Client: Which surface of the sulfur carrier protein ThiS, from Dermatophilaceae, does this nanobody cover?

Target: MPDPAHDHHLHAAPDEAPVDADPVGAVRVHVNDEPRTVATGTTCRDLVADLTGRAIGDDGRPLEGPGLGSALAVDGEVVPRGAWALTPLTDGARLEFVTAVQGG

Starting nanobody: QVQLVESGGGLVQAGGSLRLSCAASGRPISDFIMAWFRQAPGKEREFVAAVNDDGETYYADSVKGRFTISRDNAKNTVFLQMNSLKPEDTAVYYCAAFPDDYYYTDPDYDVYWGQGTQVTVSS

Folding the sequences together gives this model.
């Protein structure tokens, strides 16, 4: 029993207290064989934005500038651009990310 | 619109080699990132290899060092050379084309698929 916030209360666990700002945890993934640590809840869209330096919309398209030719697979399964924003990364996931604009 | 047709699959002994081809028509493959995926019975489709327009290649860990993807833009064809084959490489292999210029072609499609070619590796 952790938390009694009250008096004595229950300052526990959730209430508890000392860890009220317990952050969303972190997950570890591999992208093209390189390990990365991201916050729990990070989506494929967020990761692609970080990898490319581009702001990426909910449909998987860059918000500005030329189109981004890319392919993403997670654990061997293609994730289409329209699903990137809805697909959170999970611990241990292996991602293959291919883009046409990778400095050759 | 691009159509993709794979060929070169077949039955091979473990340790052997096969070379798959993917012939494209309708549009030049220089418009696409080209890739191979595979699907074994009862399993989900998985990534095998990709090559972008600049010729940079990408491989799944399970095939790295054994498989080589290449493209020949003049023949509008992508290849997968598969060496040191293992029974776990048994699958239907699919060619895939991902538009490089997504905004300029068909925004409703993310990938074009071929119909697949069977590879069976026996021990």
């Amino acid at each position: 029993m952790p938390d009694p916030a009250h008096d004595h209360h229950l300052h526990a666990a959730p209430d508890e207290a000392p860890v009220d700002a317990d952050p969303v945890g972190a997950v570890r993934v591999h992208v093209n064989d390189e390990p990365r640590t991201v916050a729990t809840g990070t989506t494929c869209r967020d990761l692609v934005a970080d990898l490319t330096g581009r702001a990426i919309g909910d449909d998987g398209r860059p918000l500005e500038g030329p189109g981004l030719g890319s392919a993403l697979a997670v654990d061997g399964e293609v994730v289409p651009r329209g699903a990137w924003a809805l697909t959170p990364l999970t611990d241990g996931a292996r991602l293959e990310f291919v883009t046409a604009v990778q400095g050759g | 619109q691009v159509q993709l047709v794979e060929s070169g699959g077949g039955l091979v002994q473990a340790g052997g080699s096969l070379r798959l081809s993917c012939a494209a028509s309708g549009r030049p493959i220089s418009d696409f990132i080209m890739a191979w995926f595979r699907q074994a019975p009862g399993k989900e489709r998985e990534f095998v290899a990709a090559v972008n327009d600049d010729g940079e290649t990408y491989y799944a860990d399970s095939v790295k060092g054994r498989f080589t993807i290449s493209r020949d833009n003049a023949k509008n064809t992508v290849f997968l050379q598969m060496n040191s084959l293992k029974p776990e490489d048994t699958a239907v292999y699919y060619c895939a084309a991902f538009p490089d210029d997504y905004y300029y072609t068909d925004p409703d499609y993310d990938v074009y698929w071929g119909q697949g070619t069977q590879v069976t590796v026996s021990s």

Consultant: It covers the target's strands around Ala71 and Val98 and neighbouring Val78, a largely nonpolar patch bordered by charged Asp33, Arg61, Arg81 and Glu96. Both CDR loops and framework take part. None of these nanobodies has been made or assayed, so every structure and outcome is a prediction. Each design modifies the best so far, the incumbent, and is compared with it.

Client: What does I33V do in CDR1?

Consultant: Predicted affinity falls. The binder's Ile33 rests against target Ser70, Val98 and Thr99, and with valine the model finds no reliable pose. Losing a single carbon may leave this patch underfilled.

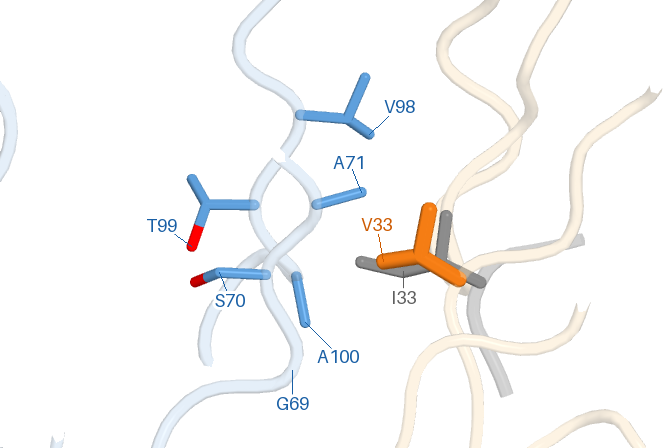
I33V, with the old side chain gray, the new one orange, and target residues including Ser70, Val98 and Thr99 blue. Only one of the repeated predictions is pictured each time, with dashes for its possible hydrogen bonds; the text counts only contacts that most of the models share.

Client: And Y102L, in CDR3?

Consultant: The ranking is essentially unchanged, so the incumbent stays. The binder's Tyr102 lies against target Arg61 and Arg81, which leucine only grazes, while framework Phe37 gains contact with target Ala73. The ring seems dispensable.

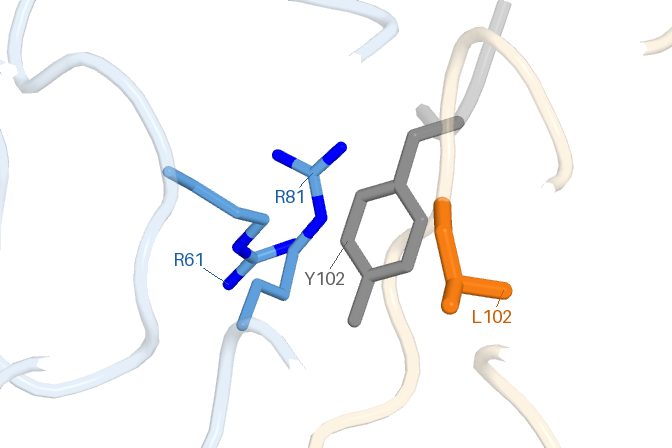
Y102L beside target Arg61 and Arg81.

Client: What about N52M in CDR2?

Consultant: It ranks lower. The binder's Asn52 hydrogen-bonds to the backbone of target Thr99. The methionine design cannot be placed confidently, plausibly because it lacks the amide for that bond.

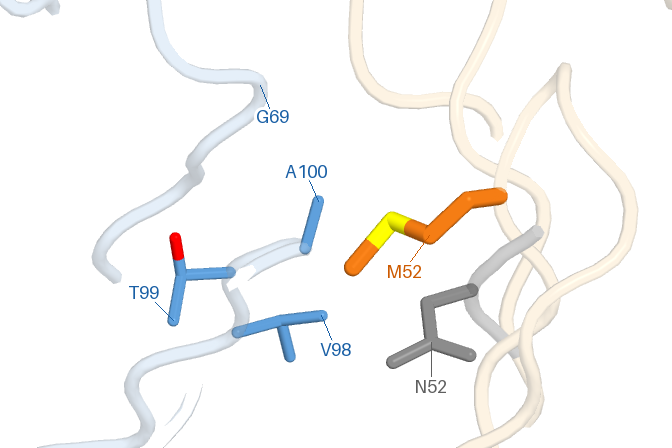
N52M near target Val98, Thr99 and Ala100.

Client: How does N52Y+D54N+Y58S+Y59F fare, all in CDR2?

Consultant: It is a predicted loss. In the incumbent, Asn52 bonds to target Thr99 and Tyr58 leans on target Val98, while Asp54 and Tyr59 skim target Gln102 and Glu96. The new arrangement is uncertain, and no single substitution can be blamed.

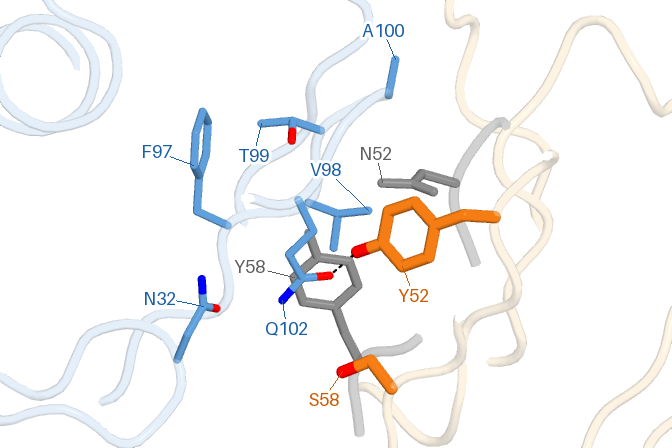
N52Y and Y58S near target Asn32, Val98 and Thr99.

Client: Back in CDR1, what of I33P?

Consultant: This design is less likely to bind, by the model. No dependable pose replaces isoleucine's fit against target Ser70, Val98 and Thr99. Proline, like valine, has less reach, and it may also distort the backbone.

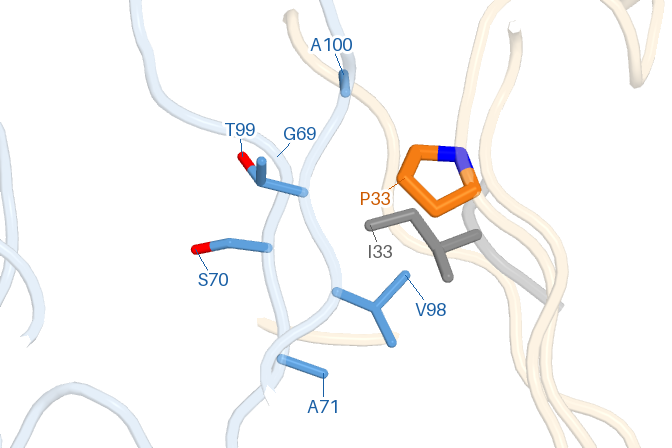
I33P facing target Ser70, Val98 and Thr99.

Client: What happens with Y102F?

Consultant: Predicted affinity holds about level, and the incumbent stays. Phenylalanine keeps tyrosine's contacts with target Arg61 and Arg81 and adds target Gly60, Pro62, Gly67 and Leu68. Touching more residues does not necessarily improve a design.

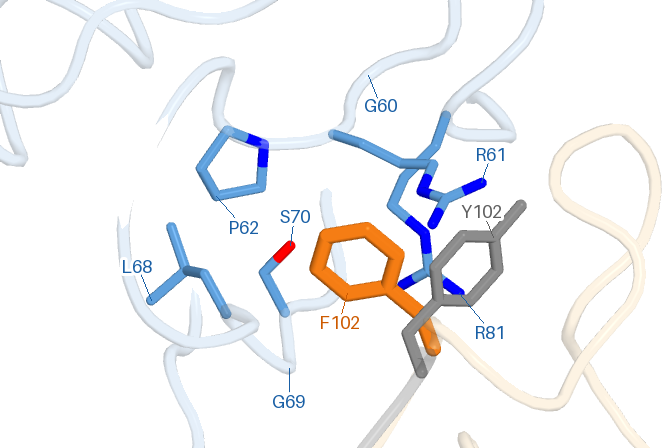
Y102F among target Gly60, Arg61, Pro62, Leu68 and Arg81.

Client: And F98L, early in CDR3?

Consultant: The modelled interaction gets weaker. The binder's Phe98 covers target Ala71 and Val78, whereas the leucine design has no convincing placement. Hydrophobicity alone seems insufficient without the broad ring.

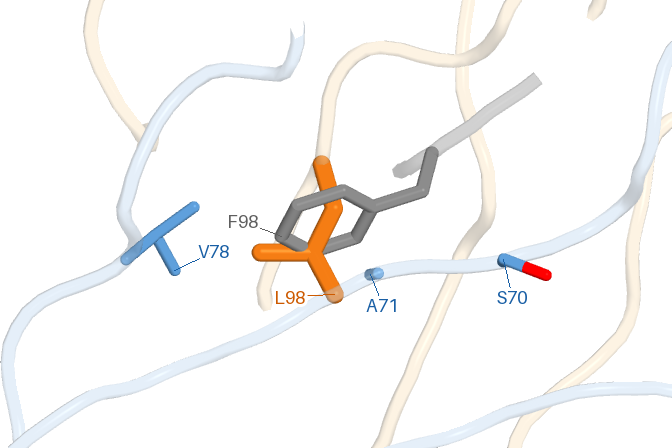
F98L beside target Ser70, Ala71 and Val78.

Client: What does Y58W do in CDR2?

Consultant: It ranks below the incumbent. The binder's Tyr58 sits against target Val98, and tryptophan leaves the pose unresolved. Its double ring may be too bulky here.

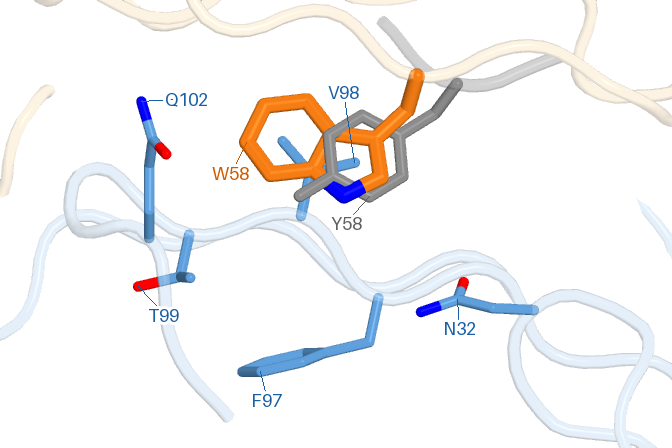
Y58W near target Asn32, Phe97 and Val98.

Client: How about F98D?

Consultant: Predicted affinity drops, and no trustworthy pose emerges. Aspartate would put a charge where phenylalanine meets the target's nonpolar Ala71 and Val78, probably shedding water with no polar partner to compensate.

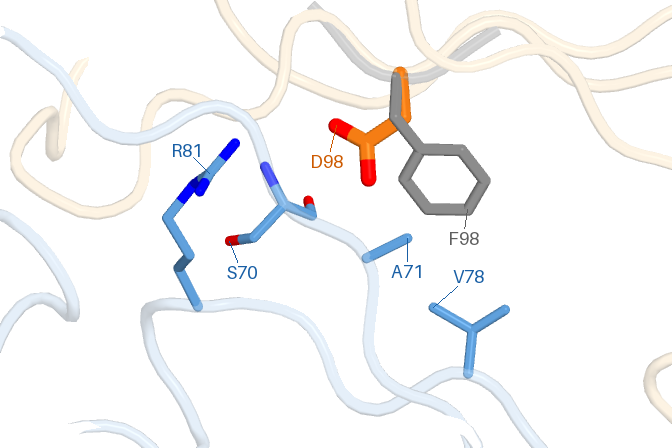
F98D laid onto the earlier design's pose, near target Ala71 and Val78.

Client: And Y103S, further along CDR3?

Consultant: It ranks about the same and is not kept. The binder's Tyr103 touches target Arg61, while serine makes no lasting contact and framework Phe37 picks up target Ala73. This ring also looks expendable.

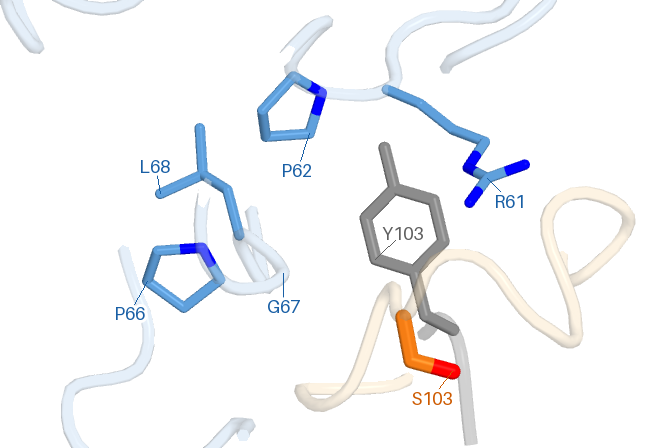
Y103S near target Arg61, Pro62 and Leu68.

Client: What about Y103E?

Consultant: Predicted affinity rises, making this the incumbent. Glutamate also gives up target Arg61 and finds no steady partner. Elsewhere, binder Asp53 gains a hydrogen bond to the backbone of target Val101, and binder Phe37 meets target Ala73. Negative charge might suit the target's arginines at a distance, but glutamate's own contacts do not explain the gain.

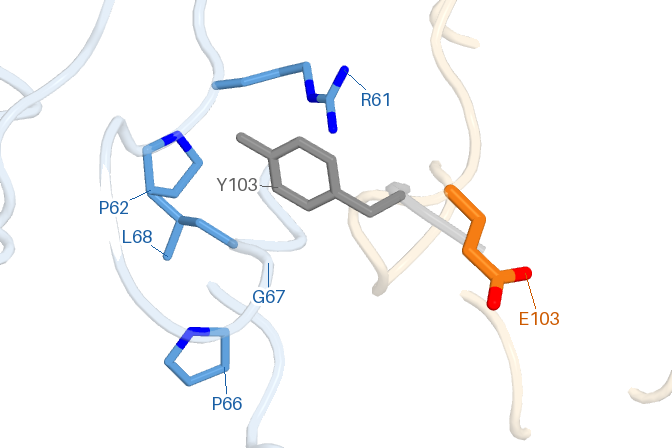
Y103E near target Arg61, Pro62 and Pro66.

Client: How does N52T+D53Q+Y58R+Y104L compare, spanning CDR2 and CDR3?

Consultant: The modelled interaction weakens. Binder Arg58 adds salt bridges to target Asp33 and Glu96 and hydrogen bonding to target Asn32, while Leu104, like tyrosine, merely brushes target Arg81. However, binder Thr52 and Gln53 lack the backbone bonds to target Thr99 and Val101. Those losses may outweigh the additions, though the effects cannot be separated.

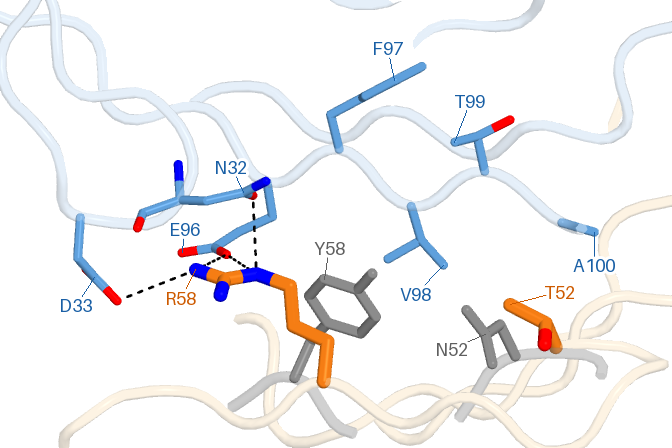
Y58R and N52T with target Asn32, Asp33, Glu96 and Thr99.

Client: And Y58H+P99R+Y102V+P107W?

Consultant: That is a large predicted loss. In the incumbent, Tyr58 meets target Val98, Pro99 grazes target Gly69, Tyr102 lies on target Pro66 and Gly67, and Pro107 shares a backbone hydrogen bond with target Gly82. The variant has no reliable pose. Replacing both prolines might reshape CDR3, but the cause is not isolated.

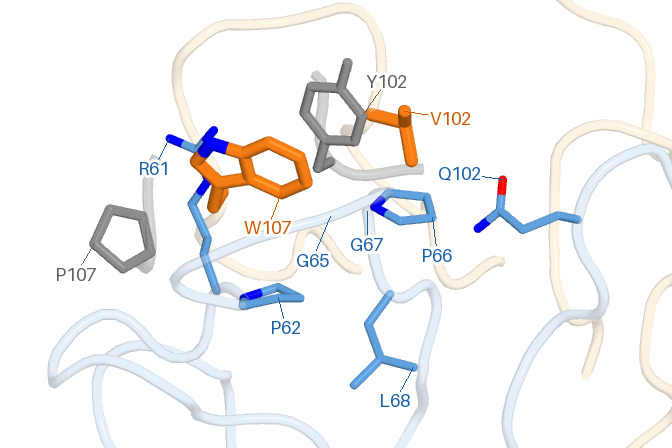
P107W and Y102V laid onto the earlier design's pose, near target Arg61, Pro66 and Gly67.

Client: What comes of D53Y+Y59V+D100E+T105V?

Consultant: It ranks far lower. Binder Tyr53 bonds to the backbone of target Ala100 but loses aspartate's hold on target Val101. Binder residue 100 shifts from target Ala100 to Gly69, Val59 loses faint contacts, and the backbone of Val105 bonds to target Arg61. A looser fit around target Val101 is one possible cause among several.

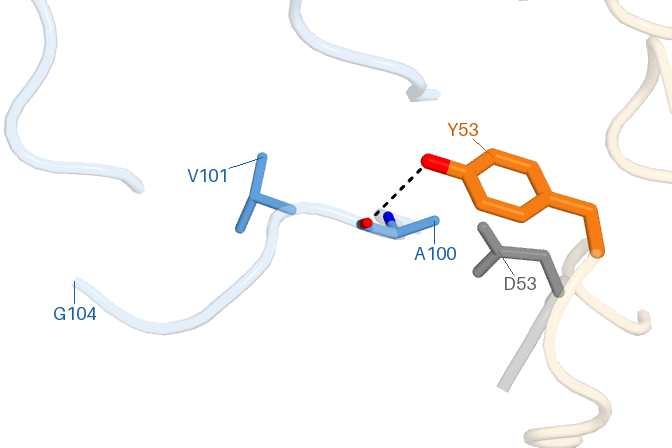
D53Y beside target Ala100, Val101 and Gly104.

Client: What about D54G+D100I+Y102L+E103D?

Consultant: The modelled interaction gets stronger, and all four substitutions enter the incumbent. Binder Ile100 touches target Ala100 as aspartate does, arguably a better match for a methyl group. Leu102 trades target Pro66 and Gly67 for Leu68 and Arg81. Binder Gly54 eases off target Val101, Asp103 still has no steady partner, and Asp53 adds a bond to the backbone of target Gln102. The credit belongs to the set.

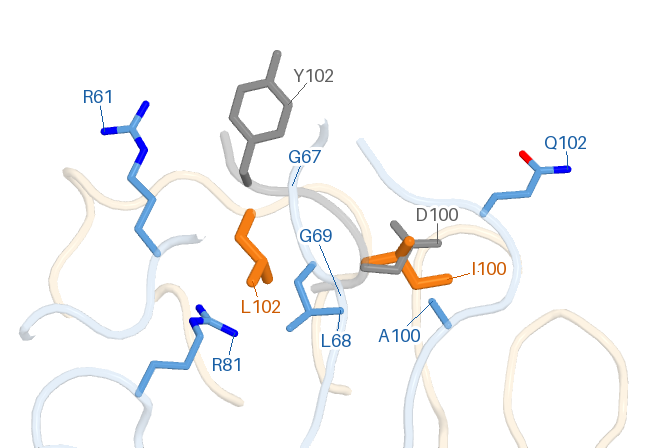
Y102L and D100I with target Leu68, Arg81 and Ala100.

Client: And D53L+Y58L+L102T+Y109E?

Consultant: Predicted affinity hardly moves, so the incumbent stands. Binder Leu58 reaches target Asn32 and Glu96 as well as Val98, Thr102 adds hydrogen bonds to target Leu68 and Arg81, and position 109 still makes no lasting contact. Binder Leu53 exchanges the bonds to target Val101 and Gln102 for a backbone bond with target Ala100. Gains and losses may cancel.

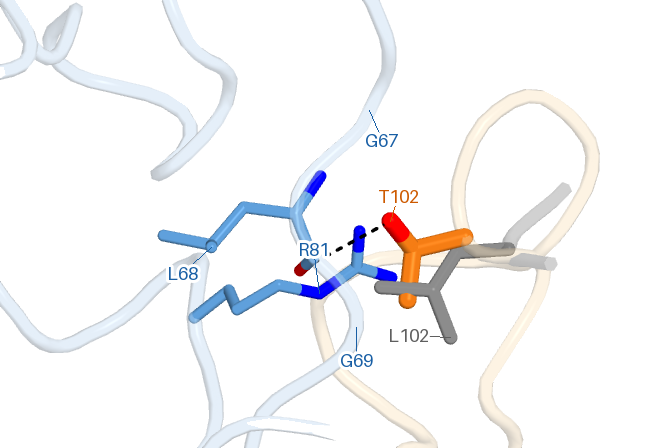
L102T beside target Leu68, Gly69 and Arg81.

Client: How does G54N+Y58H+F98I+Y104F do?

Consultant: Predicted affinity falls sharply. Binder Ile98 keeps target Ala71 but loses Val78; Asp53 loses its packing on target Val101 and bond to Gln102; and Asp110 leaves target Pro80. Binder His58 and the Phe104 backbone gain hydrogen bonds to target Asn32 and Arg61 respectively, while Asn54 remains peripheral. Removing the binder's Phe98 is a likely contributor, given the single substitutions there.

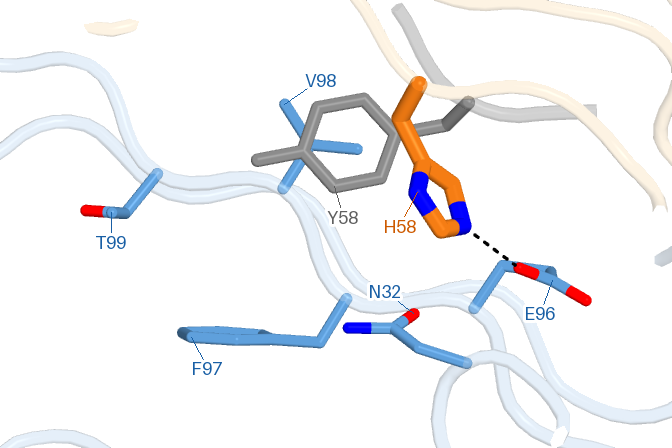
Y58H near target Asn32, Glu96 and Val98.

Client: What does Y58L do alone?

Consultant: It brings a predicted gain and becomes the incumbent. Where tyrosine rests on target Val98, leucine also nestles against target Asn32 and Glu96. A compact, branched side chain apparently fits better than a large ring, a benefit perhaps masked in the earlier combination.

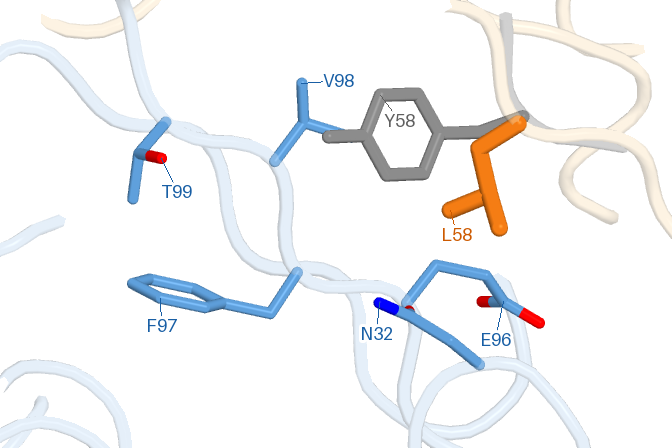
Y58L near target Asn32, Glu96 and Val98.

Client: Which design is best overall?

Consultant: This incumbent, which ranks far higher than the start and has a confidently predicted interface. It carries D54G+Y58L+D100I+Y102L+Y103D.

Its sequence: QVQLVESGGGLVQAGGSLRLSCAASGRPISDFIMAWFRQAPGKEREFVAAVNDGGETLYADSVKGRFTISRDNAKNTVFLQMNSLKPEDTAVYYCAAFPIDLDYTDPDYDVYWGQGTQVTVSS

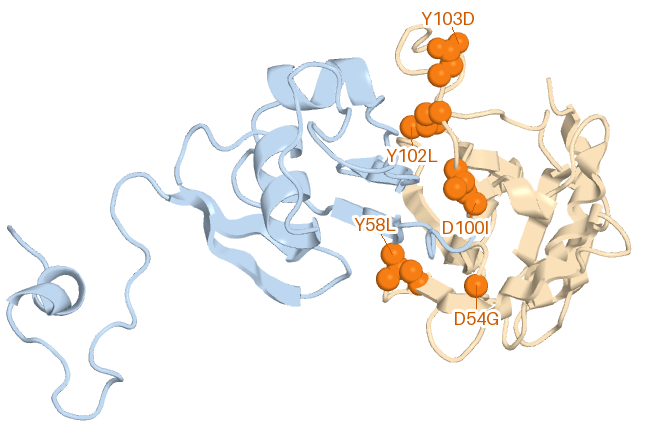
The final complex, with the target pale blue, the binder pale orange and side chains that differ from the start as orange spheres.

Client: So what does this target want from a binder?

Consultant: The predictions favor closely fitted nonpolar side chains: the binder's Ile33 against target Ser70, Val98 and Thr99, aromatic Phe98 over target Ala71 and Val78, and Leu58 beside target Val98. They also favor small polar Asn52 and probably Asp53, bonding to the target backbone at Thr99 and Val101. Salt bridges from binder Lys64 to target Asp33 and binder Asp110 to target Arg81 appear in both the starting and final designs, though no substitution probes them.

Binder position 102 is tolerant, and 103 seems to prefer an acid despite having no steady contact. Gly54 and Ile100 are supported only as part of a set. The predictions argue against shortening the binder's Ile33, replacing Phe98 or Asn52, putting tryptophan at 58, or assuming that extra contacts will make up for disturbing those anchors.